The target is an S24 family peptidase from Gammaproteobacteria. Its binding site is formed mostly by strands and loops, with a small helical contribution.

Target sequence: MPILSYVQAGQWREMCEQATAFDGSLEYVAAGVSVGSCAFGLWVRGNSMEPDFKEGDLLIVDPDEAPKAGDFVIAKNGSEEATFKKYRSRGEYDDGRPRFELVPLNDDHETLSTDQTHIAIIGVVVEHRRILKRG

The binder is a nanobody, numbered sequentially rather than by an antibody scheme.

Starting sequence: QVQLVESGGGLVRPGGSLRLSCAASGSISSFYAMGWYRQAPGKQRELVARINVFGKINYADSVKGRFTISRDNAKNAVYLQMNSLKPEDTAVYYCNAIGLRDIDIIYWGQGTQVTVSS

Predicted complex (target, then binder):
Amino acid sequence: MPILSYVQAGQWREMCEQATAFDGSLEYVAAGVSVGSCAFGLWVRGNSMEPDFKEGDLLIVDPDEAPKAGDFVIAKNGSEEATFKKYRSRGEYDDGRPRFELVPLNDDHETLSTDQTHIAIIGVVVEHRRILKRG
Amino acid sequence: QVQLVESGGGLVRPGGSLRLSCAASGSISSFYAMGWYRQAPGKQRELVARINVFGKINYADSVKGRFTISRDNAKNAVYLQMNSLKPEDTAVYYCNAIGLRDIDIIYWGQGTQVTVSS
């Protein structure tokens, strides 16, 4: 599966569904678990998910995995770039749509709610790798 | 594009049974939830049953114990077994689905008529 930038991740659903390639060469990685055909890799960026996730860690993300309480997700909330947050379930609206929040693990960052903004889930993080030694 | 296609409606006597089917077509991804709503003439559309991807089921009180919802994730299909049908169950039944990747998007079928009469 390809390793994407956060901008590329924000576009990935359309690109994968249309079999459209991004420009240039992509770095590829194998998943350690079974994943759907649109799964992708993502390097953790910034400190919003510390201490559990550190910049330079690798995430494997599956768009076909259903989010549930306590999962970690890649999402989009109106920005061109995706964001990496914890999924906190707040149940379901009356029409059955899930109600949820995107929660940073670092207290210095803002929580977003489906009650206040539209949030698209790009995928669920299914694997986290800490890379201890790199070339 | 996702399209939901219902089948299995028809005319049945009180106390009878019907099985409704709904299948998704087009560009197929998994759904977070699938279900059934119904609308009788002059009334508002109401939830009948919904099942989410985790197996959580909601029934309307008026159908509980008589109707059973089930789902085939591999086929992106949902079914409604309707037993002990009453004239009050007469309505157009609409299939409904919530996208998994488009979790704030609700899809609707065109509906199938169920008529319960002597």

At the site, the target offers acidic groups (Glu17, Asp64, Glu92, Asp94, Asp95), basic ones (Arg13, Lys68, Arg97) and nonpolar surfaces (Pro63, Ala66, Pro67, Pro98, Phe100, Ile121, Ile122). All structures and binding outcomes here are computed, not measured.

## Mutant 1

Problem: Does Y32H/R50F improve complementarity with the target?

Solution: No, predicted binding worsens greatly. In the starting design, the current lead, Tyr32 hydrogen-bonds to target Glu92 and Arg50 to the backbone of target Asp94. The mutant cannot be placed reliably, but histidine may be too short for the first bond, and phenylalanine cannot donate the second.

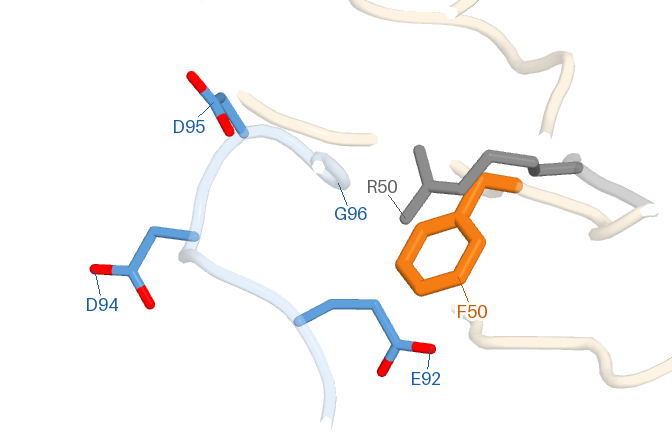
R50F beside target Glu92, Asp94 and Gly96, with the old side chain gray, the new one orange and target residues blue. Dashes in these pictures mark polar contacts in a single prediction; the text goes by what most predictions agree on, which may be fewer bonds.

## Mutant 2

Problem: Would I106W strengthen the binder's grip?

Solution: No, modelled binding stays roughly where it was, and the replacement is not kept. Tryptophan lies against target Asp95 and Arg97 just as isoleucine does, so this CDR3 position seems to accept bulk without rewarding it.

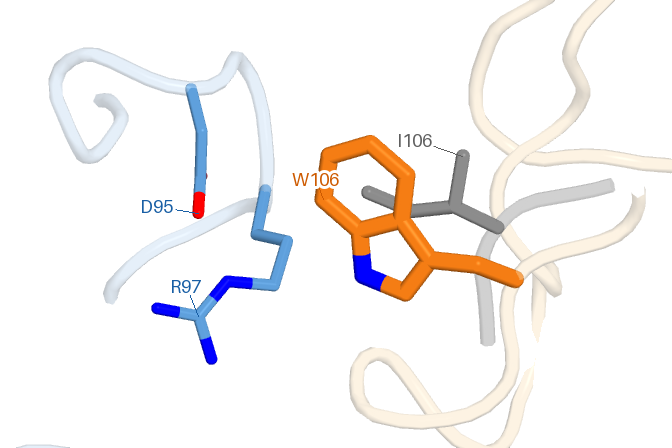
I106W beside target Asp95 and Arg97.

## Mutant 3

Problem: How does R50N/F54L stack up against the current lead?

Solution: Far behind it in predicted binding. In CDR2, Asn50 loses the bond to the target backbone, while Leu54 keeps contact with target Lys68 but not Ala66. Binder Lys56 also loses its salt bridge to target Glu92. The smaller side chains plausibly loosen the whole loop.

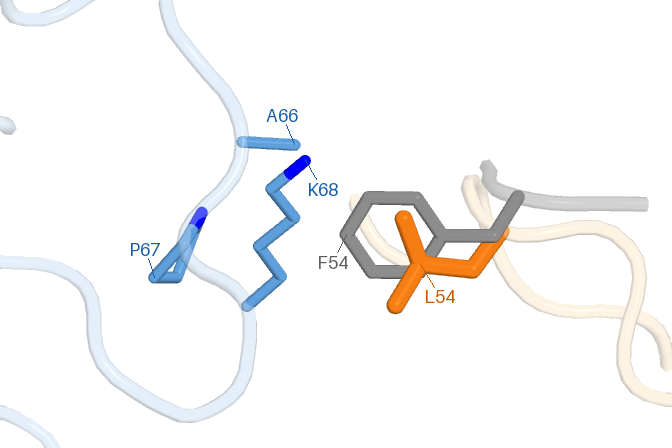
F54L near target Ala66, Pro67 and Lys68.

## Mutant 4

Problem: Is Y32R/V53E/D104E a help, a hindrance or neither?

Solution: A major hindrance, by prediction, and no dependable structure emerges. In the current lead, Tyr32 rests on target Pro98 and Val53 on target Ala66, while binder Asp104 only grazes the surface. Placing charges against those nonpolar residues may be costly.

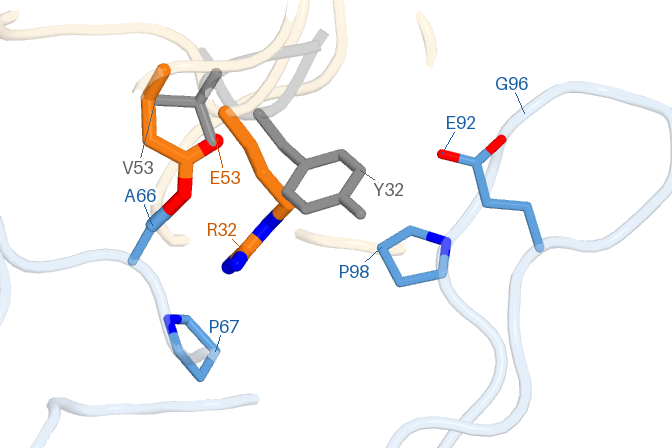
Y32R/V53E near target Ala66, Glu92 and Pro98.

## Mutant 5

Problem: Where does R50S/I106G stand relative to the current lead?

Solution: Far behind in computed binding, with its placement uncertain. Serine probably cannot reach the target backbone as arginine does, and glycine has no side chain to lay against target Asp95 and Arg97. Both replacements would withdraw support from the same stretch of the target.

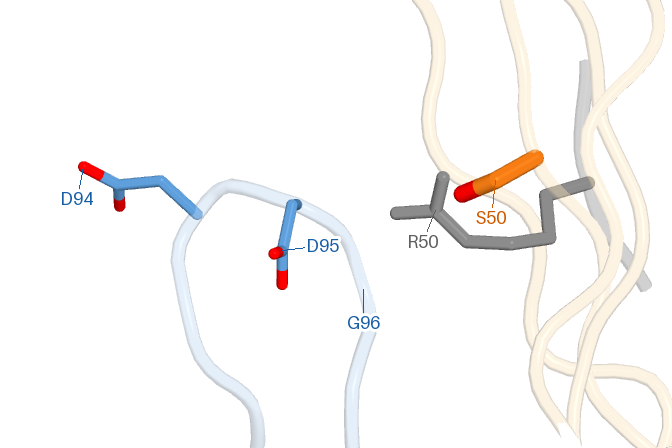
R50S beside target Asp94, Asp95 and Gly96.

## Mutant 6

Problem: Does F54T/R101G/I106V improve binding, or is it a liability?

Solution: It is a large predicted liability. Binder Thr54 and Val106 make no lasting contact. Gly101 gains a backbone hydrogen bond with target Ile121 but gives up arginine's packing and its salt bridges to target Glu17 and Asp64. One new bond apparently cannot repay so much lost surface.

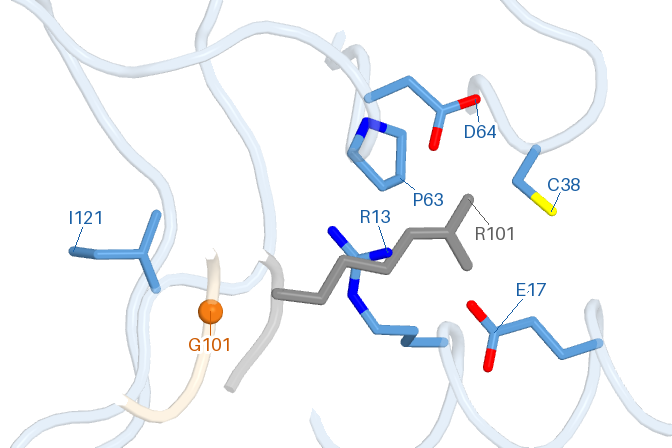
R101G among target Arg13, Glu17, Asp64 and Ile121.

## Mutant 7

Problem: Does G99D/I106W improve complementarity at the interface?

Solution: Yes, predicted binding improves, and this mutant becomes the current lead. Binder Gly99 has no stable partner, whereas Asp99 forms a salt bridge with target Arg13. Trp106 retains the packing against target Asp95 and Arg97. Since I106W alone is neutral, the new charge pair is the likely source of the gain.

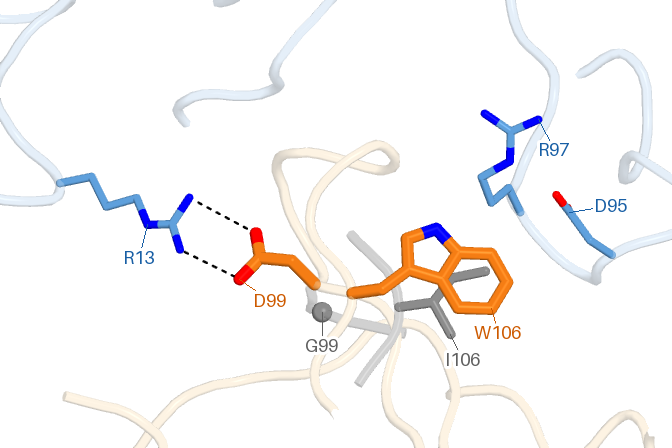
G99D/I106W with target Arg13, Asp95 and Arg97.

## Mutant 8

Problem: Would S29R/I103Y/D104H strengthen the binder's grip?

Solution: Yes, it strengthens modelled binding, and all three replacements are carried forward. Tyr103 keeps target Arg97 and Pro98 and trades Thr114 for the more hydrophobic Phe100 and Ile121. His104 exchanges a salt bridge with target Arg97 for hydrogen bonds to Arg97 and His118. Binder position 29 makes no consistent contact before or after, which points toward the CDR3 pair, although neither is tested alone.

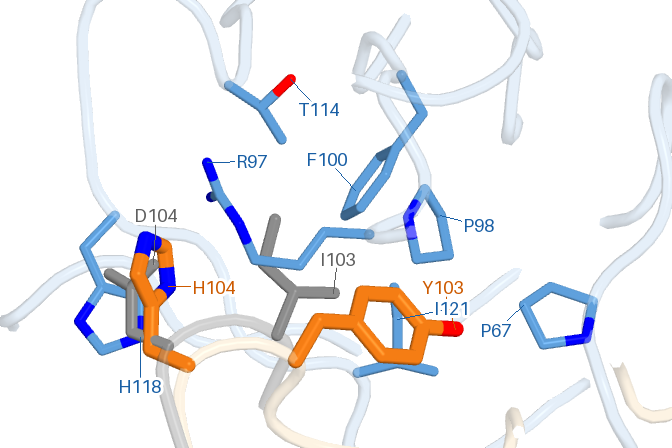
I103Y/D104H among target Arg97, Phe100, His118 and Ile121.

## Mutant 9

Problem: How does R29N/Y32F/R101M stack up against the current lead?

Solution: Behind it in predicted binding. Phe32 still covers target Pro98 but lacks the hydroxyl that bonds to Glu92. Met101 loses the salt bridge to target Glu17 while reaching Pro67, and binder Asn29 gains a hydrogen bond to target Asp64. The missing hydroxyl is a plausible culprit, though the effects cannot be separated.

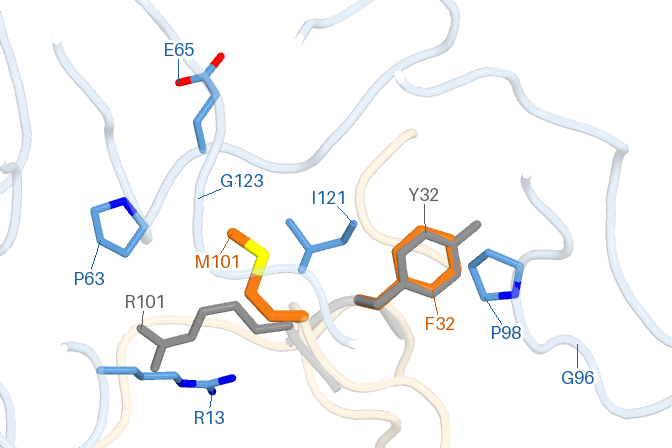
Y32F/R101M near target Pro63, Pro98 and Ile121.

## Mutant 10

Problem: What is the verdict on D99S/Y103L: help, hindrance or neither?

Solution: A severe hindrance to computed binding. Uncharged Ser99 forfeits the salt bridge with target Arg13. Leu103 holds target Pro98 and Phe100 but no longer meets Arg97 or Ile121, suggesting that it fills this space less well than a ring.

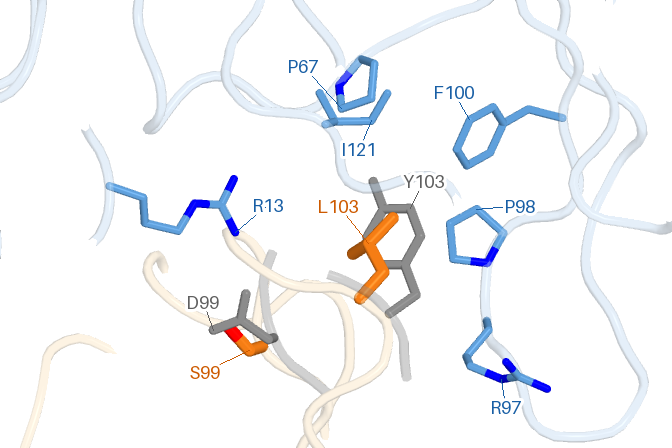
D99S/Y103L with target Arg13, Arg97, Pro98 and Phe100.

## Mutant 11

Problem: Where does Y32M/H104G stand relative to the current lead?

Solution: Far behind, according to the prediction. Met32 nestles against target Pro67 and Pro98, but both it and binder Asn52 now lack hydrogen bonds to target Glu92. Gly104 drops the bonds to target Arg97 and His118. Extra nonpolar contact seems a poor substitute for these polar links.

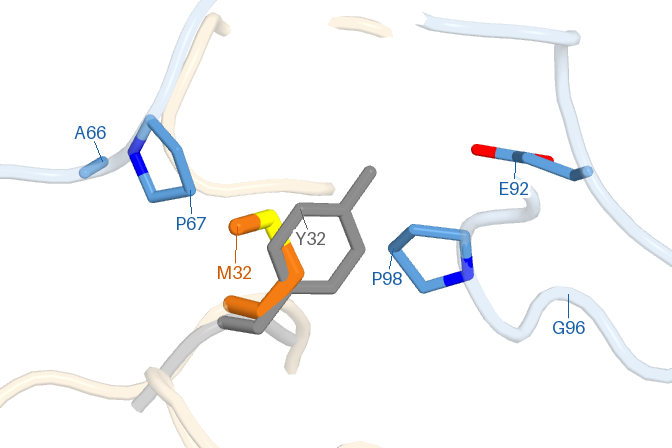
Y32M near target Pro67, Glu92 and Pro98.

## Mutant 12

Problem: Does R50K/N58D improve binding, or is it a liability?

Solution: It is a predicted liability. In the current lead, Arg50 bonds to the backbone of target Asp94 and Asp95 and rests on Gly96. Lysine keeps only the Asp95 bond, perhaps because it lacks arginine's broad, flat group of donors. Binder Asp58 also brings a negative charge close to target Glu92, inviting repulsion.

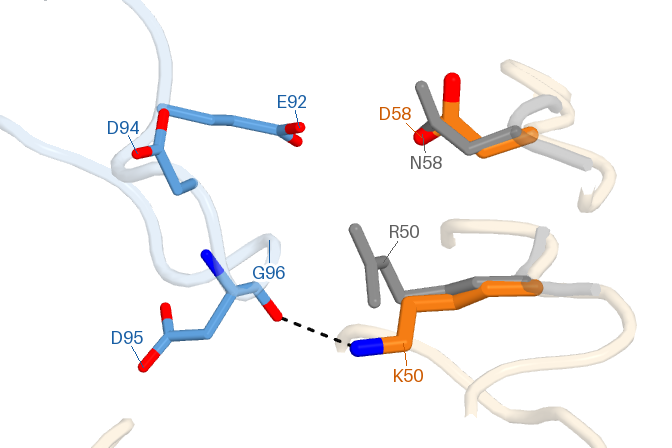
R50K/N58D beside target Glu92, Asp94 and Asp95.

## Mutant 13

Problem: Does I98P/R101I improve complementarity with the target?

Solution: No, modelled binding worsens sharply. Ile101 keeps the backbone bond with target Ile121 and touches Ala120, but loses the Glu17 salt bridge and the packing against Pro63 and Ile121. Binder Ile98 only brushes the target, so its lost contacts explain little, though proline might distort CDR3.

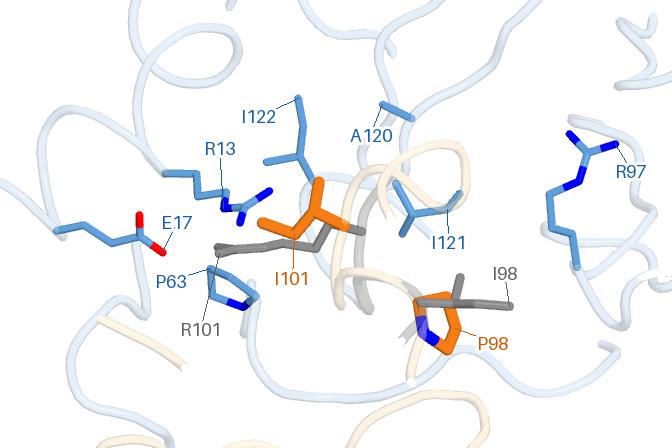
I98P/R101I among target Arg13, Arg97, Ala120 and Ile121.

## Mutant 14

Problem: Would R50N/R101E strengthen the binder's grip?

Solution: No, it greatly weakens the predicted grip. Asn50 falls out of contact with the target. Glu101 forms a salt bridge with target Arg13, but binder Asp99 loses its own, as though the two acids compete for one partner.

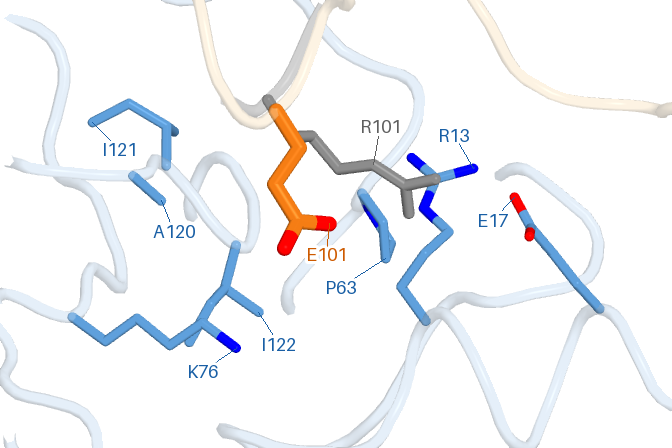
R101E near target Arg13, Glu17 and Ile121.

## Mutant 15

Problem: How does R50L/N52V stack up against the current lead?

Solution: Far behind it in computed binding. Leu50 still touches target Gly96, and Val52 touches target Glu92, but the hydrogen bonds from both binder positions vanish. Covering a carboxylate and backbone oxygens without offering donors is probably expensive.

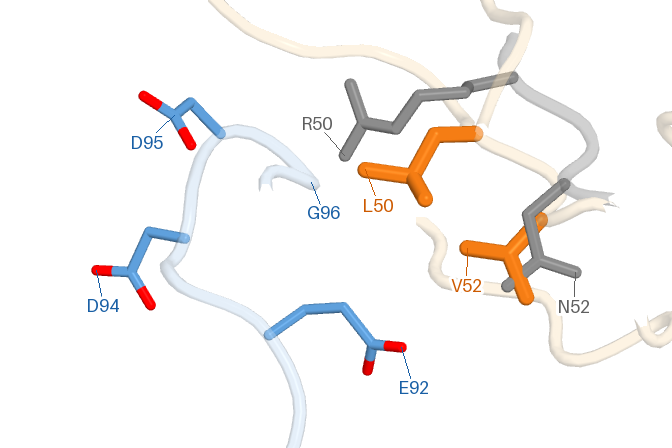
R50L/N52V beside target Glu92, Asp95 and Gly96.

## Mutant 16

Problem: Is R101L a help, a hindrance or neither?

Solution: A help to predicted binding, and the mutant becomes the current lead. Arg101 pairs with target Glu17 but sits near the like charge of Arg13. Leucine gives up both, keeps the backbone bond with target Ile121, and packs against target Pro63, Pro67, Ile121 and Ile122. Binder Arg29 now engages target Asp64 and the Pro63 backbone. Better packing, less repulsion and these new bonds probably all contribute. Methionine and isoleucine appear at this position in losing mutants, but both miss target Ile122 and come with other replacements.

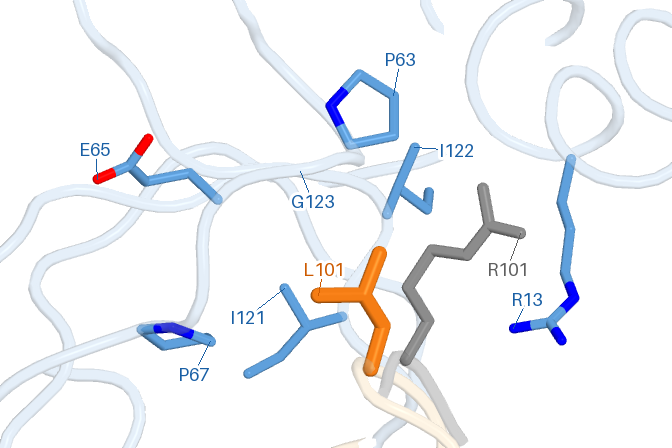
R101L among target Arg13, Pro63, Pro67, Ile121 and Ile122.

## Mutant 17

Problem: Where does R50Y/Y103L/I105W stand relative to the current lead?

Solution: Far behind in modelled binding. Tyr50 bonds to target Glu92 instead of the Asp95 backbone, Leu103 loses target Arg97, and binder Trp105 finds no lasting partner. Binder Arg29 also releases target Pro63 and Asp64, so the cost may be spread across the interface.

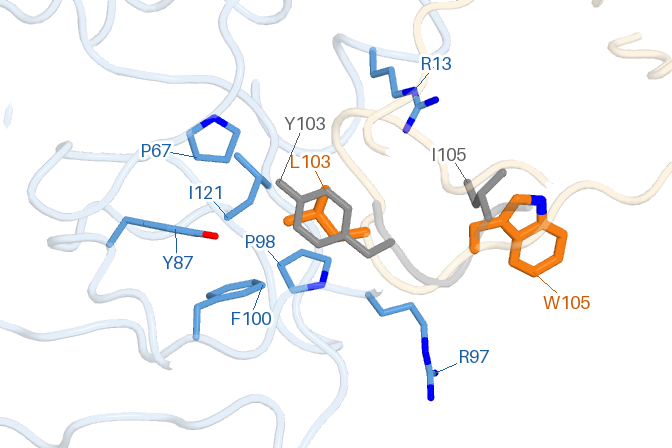
Y103L/I105W with target Arg13, Arg97, Pro98 and Phe100.

## What the predictions favor

The best design overall is mutant 16, which carries S29R/G99D/R101L/I103Y/D104H/I106W and is predicted to bind far better than the start, with a confidently modelled interface.

Final sequence: QVQLVESGGGLVRPGGSLRLSCAASGSIRSFYAMGWYRQAPGKQRELVARINVFGKINYADSVKGRFTISRDNAKNAVYLQMNSLKPEDTAVYYCNAIDLLDYHIWYWGQGTQVTVSS

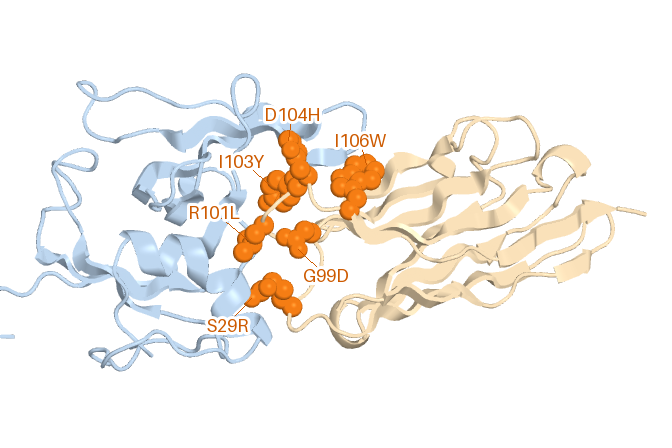
The final complex, with the target pale blue, the binder pale orange and side chains that differ from the start as orange spheres.

Around target Glu92 and the Asp94 to Gly96 backbone, the predictions favor hydrogen-bond donors: binder Tyr32, Arg50 and Asn52, supported by Lys56. Every mutant that replaces Tyr32 or Arg50 falls behind, although neither is changed alone. Binder Val53, Phe54 and Leu100 supply nonpolar cover for target Ala66.

In CDR3, they favor an acid at 99 facing target Arg13, leucine at 101 against the target's proline and isoleucine patch, and the combination of an aromatic Tyr103 over target Pro98 and Phe100 with a polar His104 beside target Arg97 and His118. Binder position 106 accepts isoleucine or tryptophan, and Arg29 pairs with target Glu17 and Asp64 in the final design.

They disfavor shrinking the binder's contact side chains, replacing its donors at 32, 50 and 52 with nonpolar groups, placing an acid near target Glu92, and crowding target Arg13 with a second acid.